Interviewer: What is the target?

Designer: A cupin domain-containing protein from Rhodococcus, possibly just one domain of it. Every structure and outcome here is a computational prediction, with no assay behind it.

Interviewer: These are the sequences.

Target: MSDSVKTIVTHINADGSSGMEKRVVGRVTTMDDSGKPTHALNLLWGTKDGIATVGHSQPDTIVEPFFPGPGGHRFVIYTVLPETVPSDSADECVELPGLLDAYDETRSGMHASDSIDYTFVVSGEIVLELDDDEVVLRPGDCVVQRGTRHAWRNRTDEPAVVAAVLIGAERES

Starting minibinder: SADSVTLEYEDGKVYLNGKLISPDDVEVEFKRLSKKNALAYVKLGKVRFELPARFQDGKEEPDFPVKVPLDDNLKLSDFN

This is the structural model for those sequences.
Amino acid sequence: MSDSVKTIVTHINADGSSGMEKRVVGRVTTMDDSGKPTHALNLLWGTKDGIATVGHSQPDTIVEPFFPGPGGHRFVIYTVLPETVPSDSADECVELPGLLDAYDETRSGMHASDSIDYTFVVSGEIVLELDDDEVVLRPGDCVVQRGTRHAWRNRTDEPAVVAAVLIGAERES
Amino acid sequence: SADSVTLEYEDGKVYLNGKLISPDDVEVEFKRLSKKNALAYVKLGKVRFELPARFQDGKEEPDFPVKVPLDDNLKLSDFN
């Protein structure tokens, strides 16, 4: 059973008034480069690369590649399941285009993308692991990731849930 | 029951709380993500479901059934 997220997407009607669409967004189970199916995502919204626009157009949600290119947006709910909870088999995991490209080849779960990521801890406790330090985060805590190598760890027996917005950026040379 | 809806899909047919929905009243689309995976988009009334699906034996197999709690912001009438 996937956990769904109710999502409201607003729009401008033909007469200029505001409206909305109600969405029920299912959860997909994914793997990092370690091969453990302990990660899950609800893919709420996404934009094409470049400067986002608003107006009367009705663009489709962009869900691939997972990490945005410059100026692209991704809005996701990200869940890290504890290793003590039975997880989906590898055959039930979803291959999201572009997701594994961000992982290094050490099988550590450490990854980086060319983005600025804004995260908010929704529930549970989650560890942000960096190369030189780590921090335990709790509901209400926020993280701004500026294209840094990191891993998300759940060292508890409960799911950890964060909301994240990724804005694609150019990496300095 | 009165606190939720269950959406089911089988062989191209969509059911809401066990009742077959006319094809004229529902829109179903799939977007392929990989050799094995897709997303299913099911629009019924004012609600759009976006669900994982697997592609197997030439068919998309959406991750159904889906049970959704009702509340002040998502009501049975939204599915009409």

Where do they meet?

Designer: Binder residues 48 to 50 pair, backbone to backbone, with the target stretch from K22 to G26. Nearby, binder loop residues reach the target's K6 and K22, while other strands meet its V63, E64 and V94.

Interviewer: Each step mutates the parent, the best binder so far. Take E50I, F55Y and V68A. E50 forms a salt bridge with target R23, V68 rests against target V24, and F55 has no stable contact. What happens to the interaction?

Designer: It is predicted to tighten, making this the parent. I50 keeps the backbone pairing and lies against target R23 and V25, A68 still meets V24, and Y55 stays free. Nonpolar contact may serve better than the salt bridge, though no mutation is isolated.

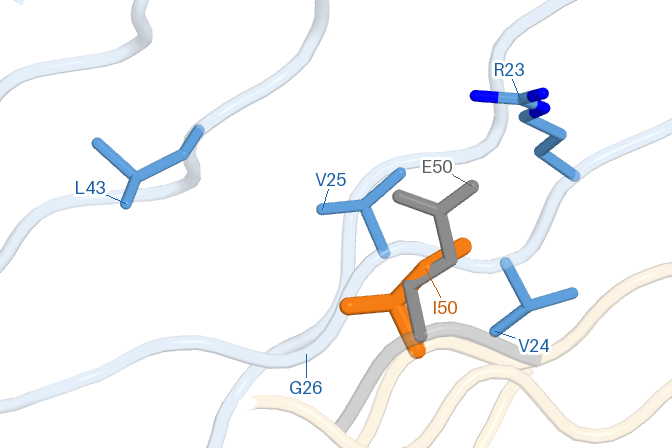
E50I near target R23, V24, V25 and G26, with the old side chain gray, the new one orange and target residues blue. Each close-up shows one of several predicted models, with close polar atoms joined by dashes; the text goes by what most predictions agree on, which may be fewer bonds.

Interviewer: Is K36N, R48E and K67Y worth pursuing? K36 grazes target E95, and K67's backbone bonds to target S4. R48 lies along target E21 and R23, salt-bridging the former.

Designer: No, predicted binding is worse. E48 attracts target R23 but puts negative charge beside E21. N36 loses contact, and Y67 adds a backbone bond to target S2. The charge reversal is a suspect, but it has company.

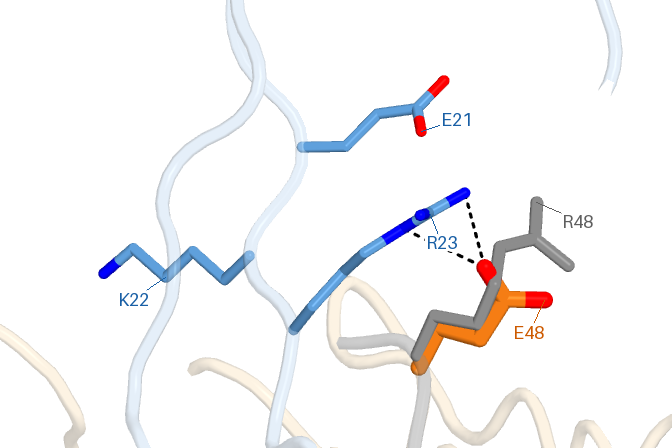
R48E beside target E21, K22 and R23.

Interviewer: Explain what R48D does alone, replacing that same E21 partner.

Designer: It impairs predicted binding. D48 keeps the backbone pairing and bridges to target R23, but faces like charge at E21 and no longer lies along either side chain. Arginine's reach and contact surface probably outweigh its repulsion from R23.

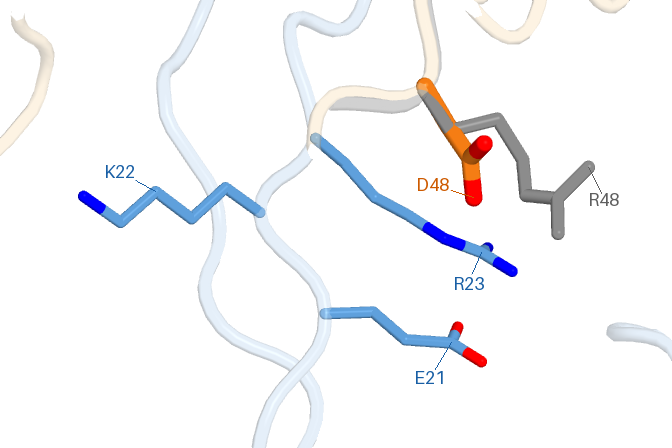
R48D with target E21, K22 and R23.

Interviewer: Are K31R, L33E and R48K likely to make it stickier? K31 bridges to target D60, L33 touches target V63, and R48 is as before.

Designer: No, it is expected to be less sticky. K48 preserves arginine's contacts, R31 bonds to the target's T61 backbone, and E33 sits against target E64. Those neighboring acids could explain the loss, so lysine cannot be singled out.

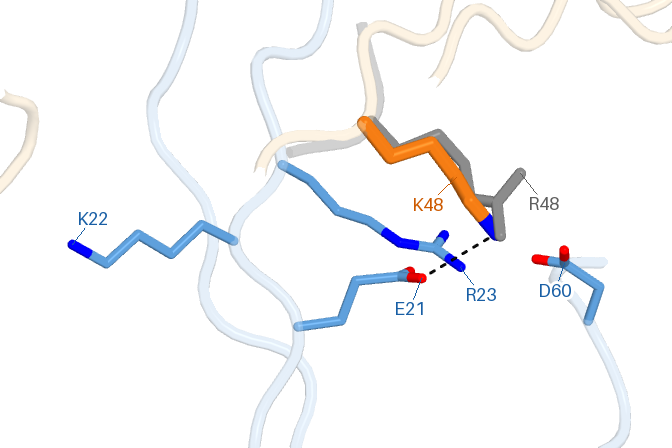
R48K with target E21, K22, R23 and D60.

Interviewer: Do N37V, Y41Q and P65Y enhance binding? N37 touches target V94 and bonds to the E95 backbone. Y41 skims target R23, T61 and V63, and P65 skims target S2.

Designer: No, computed binding is about unaltered, and the parent stays. V37 keeps the V94 contact without the hydrogen bond, while Q41 and Y65 hold nothing. The lost contacts may be minor, or offset by binder K31 bridging to target E64.

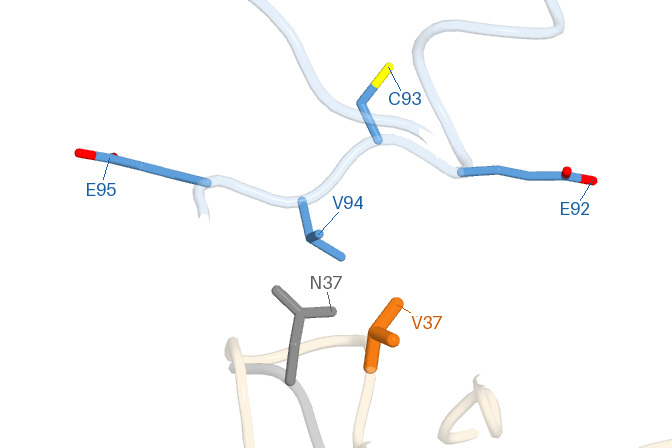
N37V beside target E92, C93, V94 and E95.

Interviewer: Evaluate N73I: better, worse or equivalent? This loop asparagine makes a backbone hydrogen bond to target K22.

Designer: A better binder, by prediction, and the new parent. I73 retains that bond and settles against target K6. Lysine has a long hydrocarbon stem beneath its charge, which probably suits a nonpolar neighbor.

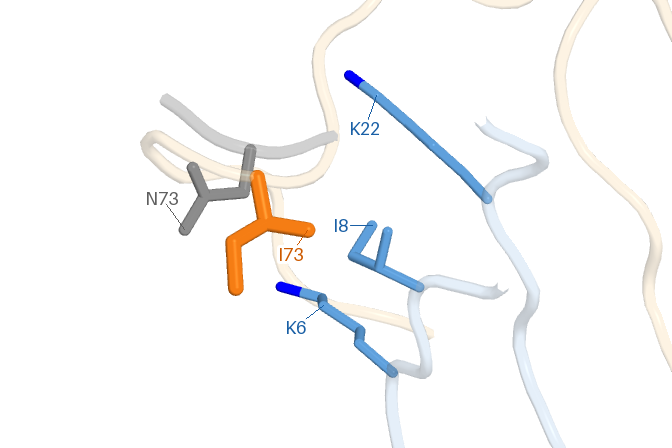
N73I among target K6, I8 and K22.

Interviewer: What do K43I, F49L and I50V do to the interaction? K43 brushes target E21, F49 rests on target V24, and I50 covers target R23 and V25.

Designer: They loosen it greatly in the model. I43 has no contact, L49 still meets V24, and V50 keeps V25 but loses R23. Binder A68 also leaves V24. Shrinking adjacent side chains may leave the interface underfilled.

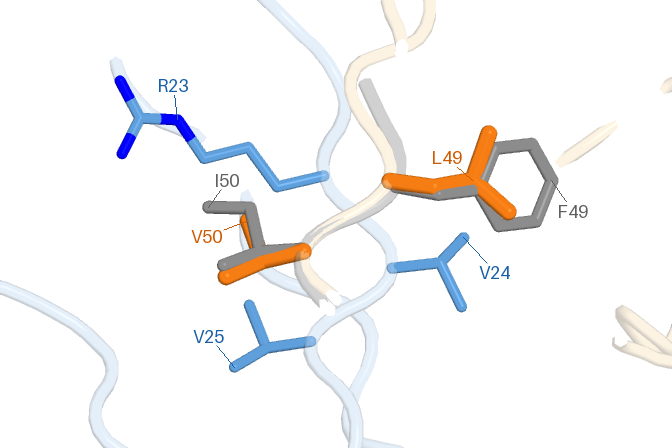
I50V and F49L against target R23, V24 and V25.

Interviewer: Is V47W, A68F and D78E worth pursuing? V47 and D78 both touch target K22, D78 with a salt bridge, and A68 touches target V24.

Designer: No, predicted binding is far worse. W47 spreads over target K6 and K22 to V24, F68 moves to G26, and E78 loses the bridge. Binder P69 and D71 lose their hold on K6. The added bulk plausibly displaces useful contacts.

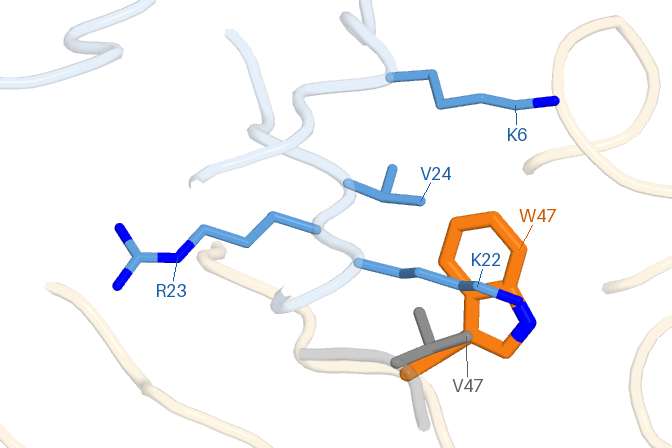
V47W with target K6, K22, R23 and V24.

Interviewer: Explain the effect of F49Y, at the ring that rests on target V24.

Designer: It severely impairs predicted binding. Y49 still touches V24, but binder A68 loses V24 and P69 loses target K6, although F79 gains contacts. The extra hydroxyl may be hard to accommodate in a snug, nonpolar spot.

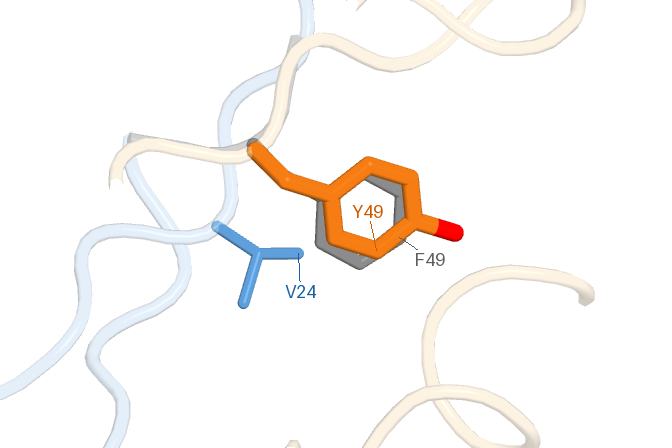
F49Y beside target V24.

Interviewer: Are K31N, P65Y and A68V likely to make it stickier? K31 bonds to the target's T61 backbone, P65 has no lasting contact, and A68 meets target V24.

Designer: Yes, it is predicted to be stickier and becomes the parent. N31 hydrogen-bonds to target E64, Y65 stays free, and the restored V68 meets V24. Binder L33 and R54 also reach target P97 and D91. Valine may fill its space better, but the credit cannot be divided.

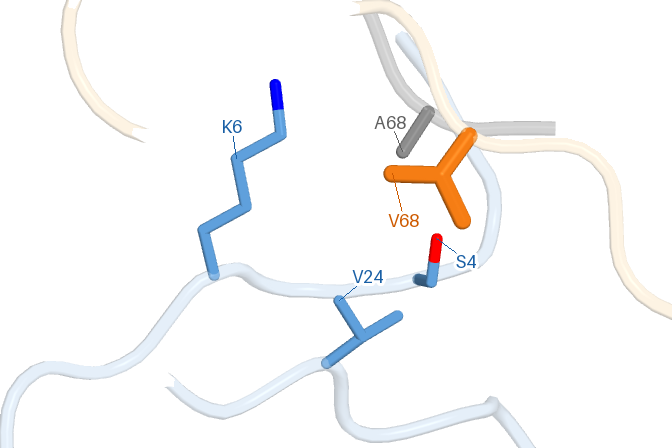
A68V near target S4, K6 and V24.

Interviewer: Do K46P, K67E and V68R enhance binding? K46 and K67 lightly touch target K22 and S4 respectively, and V68 sits against target V24.

Designer: No, they sharply reduce modelled binding, and the binder shifts position. R68 leaves V24 for a salt bridge with target D3, E67 loses contact, and P46 still grazes K22. A long, charged side chain probably fits poorly beside V24.

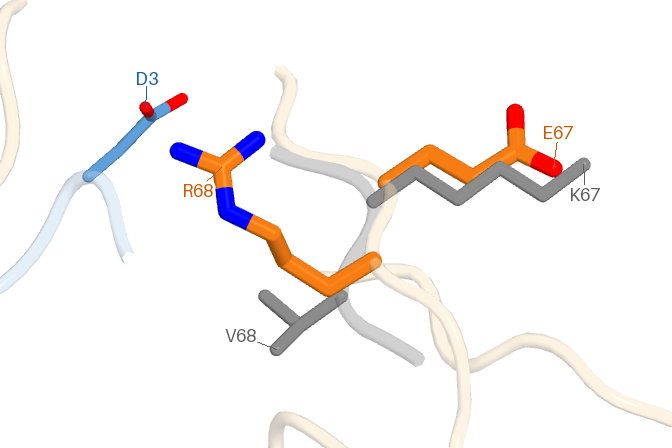
V68R and K67E near target D3, with the old binder laid onto the new pose.

Interviewer: Evaluate Y41E, V47I and K67M. All three old residues make only glancing contact: Y41 with target V63, V47 with K22 and V24, and K67 with S4.

Designer: A far worse binder, as computed, again in a shifted position. E41 and M67 touch nothing consistently, I47 behaves like valine, and binder P52 loses target G26 and V28. The mutated residues' contacts don't explain so large a drop.

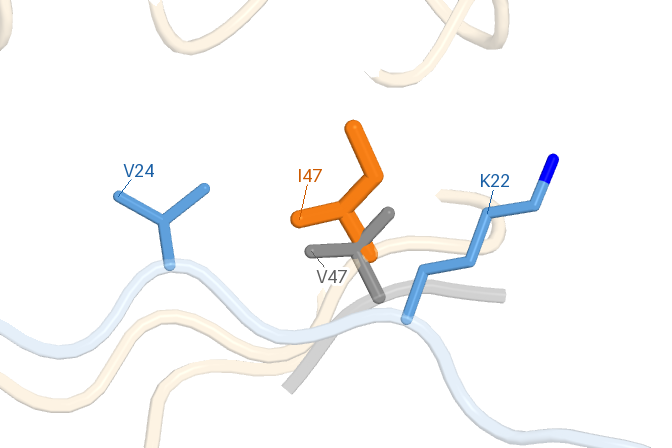
V47I beside target K22 and V24.

Interviewer: What do N31Y, N37S and V47I do to the interaction? N31 bonds to target E64, N37 touches target V94 and bonds to the C93 backbone, and V47 skims target K22 and V24.

Designer: Nothing notable; the predicted interaction holds, and the parent stays. Y31 keeps the E64 bond and adds target V63, S37 keeps only V94, and I47 leans on K22. Gains and losses may cancel. V47I seems unlikely to explain the previous drop alone.

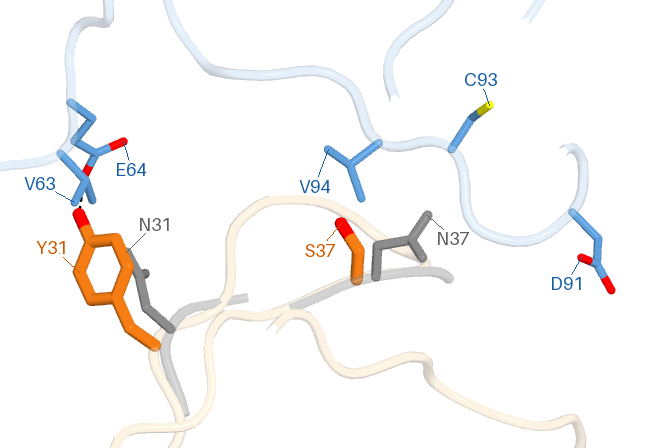
N31Y and N37S with target V63, E64, D91, C93 and V94.

Interviewer: Is N37M, K46Y and V47E worth pursuing? N37 holds target C93 and V94, while K46 and V47 just reach target K22.

Designer: No, predicted binding is far worse. The binder cannot be placed reliably, so there are no new contacts to interpret. Putting a charge at nonpolar position 47 might disturb the pairing strand, but that is conjecture.

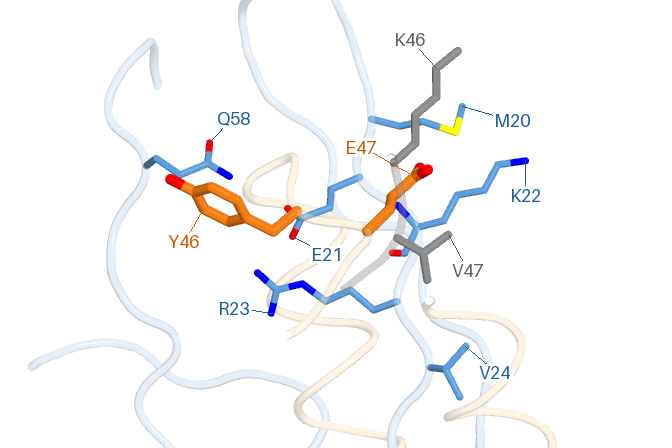
K46Y and V47E laid onto the earlier design's pose, near target M20 to V24 and Q58.

Interviewer: Explain what N37Q, I50V and I73G do. N37 is as before, I50 now contributes just backbone bonds to target V24 and G26, and I73 lies against target K6.

Designer: They impair predicted binding. Q37 keeps target V94 and bonds to the E92 backbone, and V50 touches target V25. G73 keeps its backbone bond to K22 but loses K6, and binder P69 and D71 lose contacts there too. Uncovering that lysine is a plausible cause.

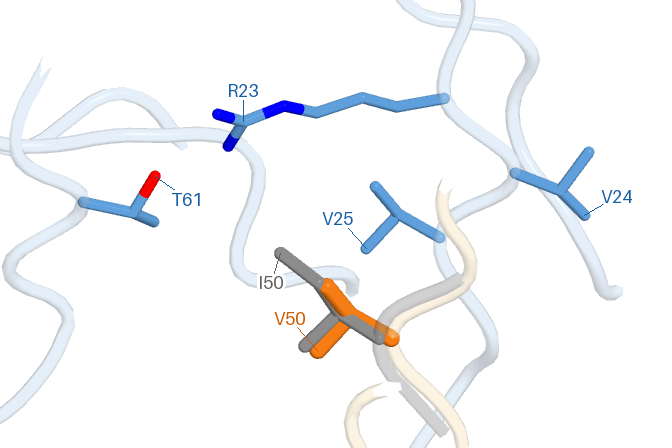
I50V with target R23, V24, V25 and T61.

Interviewer: Is I73M, replacing that same K6 partner, likely to make it stickier?

Designer: No, it is expected to be about unchanged, so isoleucine stays. M73 keeps K6 and the K22 bond and extends to target T7 and I8. Covering K6 seems to matter more than reaching further.

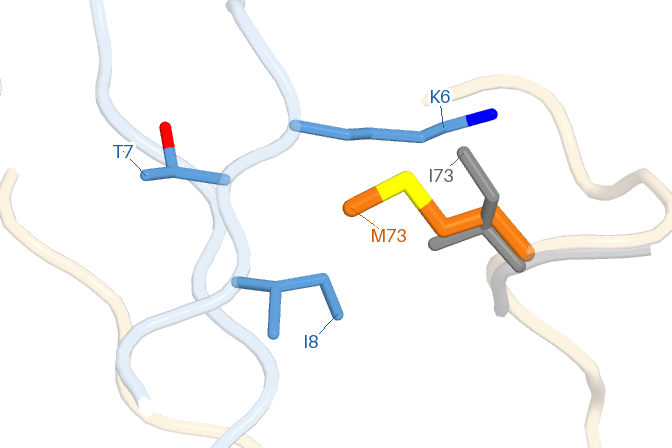
I73M against target K6, T7 and I8.

Interviewer: Do N37H, K43N and I50V enhance binding? N37 holds target C93 and V94, K43 brushes target E21, and I50 pairs with the target backbone.

Designer: No, they greatly reduce predicted binding. H37 keeps asparagine's contacts, N43 loses E21, V50 touches V25, and binder L33 leaves target P97. That hardly explains the size of the loss. Every variant with I50V loses, most heavily when K43 also changes, but neither change is isolated.

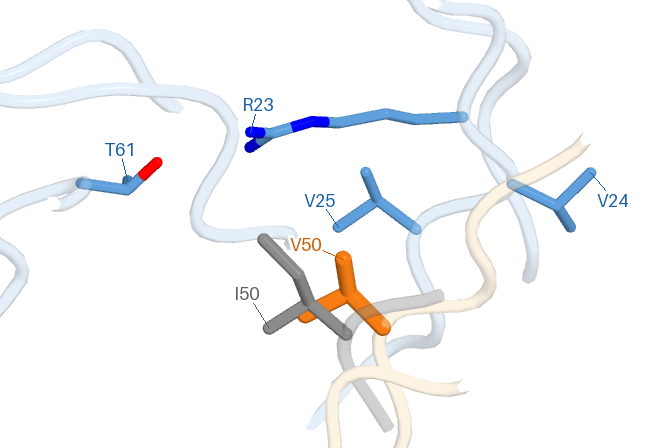
I50V near target R23, V24, V25 and T61.

Interviewer: Which design is best overall?

Designer: The parent from the K31N, P65Y and A68V step. It is predicted to bind far better than the start, with a confidently modelled interface. Its net mutations are K31N, E50I, F55Y, P65Y and N73I.

Final sequence: SADSVTLEYEDGKVYLNGKLISPDDVEVEFNRLSKKNALAYVKLGKVRFILPARYQDGKEEPDFYVKVPLDDILKLSDFN

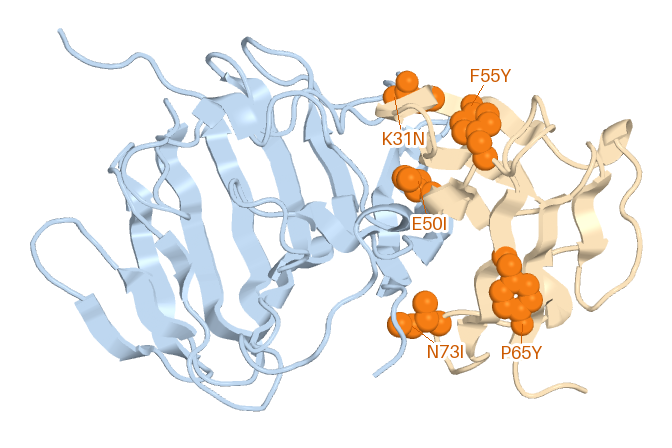
The final complex, target pale blue and binder pale orange, with side chains that differ from the start as orange spheres.

Interviewer: What does this target want from a binder?

Designer: The predictions favor a strand paired with target K22 to G26, carrying arginine at 48 beside E21, phenylalanine at 49 against V24, and probably isoleucine at 50. A small nonpolar residue at binder 68 also suits V24. Target K6 favors isoleucine or methionine at binder 73, and the best design keeps D71 and D78 bridging to target K6 and K22. Binder positions 31 and 37 appear more forgiving.

The clearest things to avoid are aspartate at 48 and tyrosine at 49. On weaker evidence from combined mutations, the predictions also disfavor bulk or charge at 47 and 68, an acid at 33, glycine at 73, and replacing K43 or I50.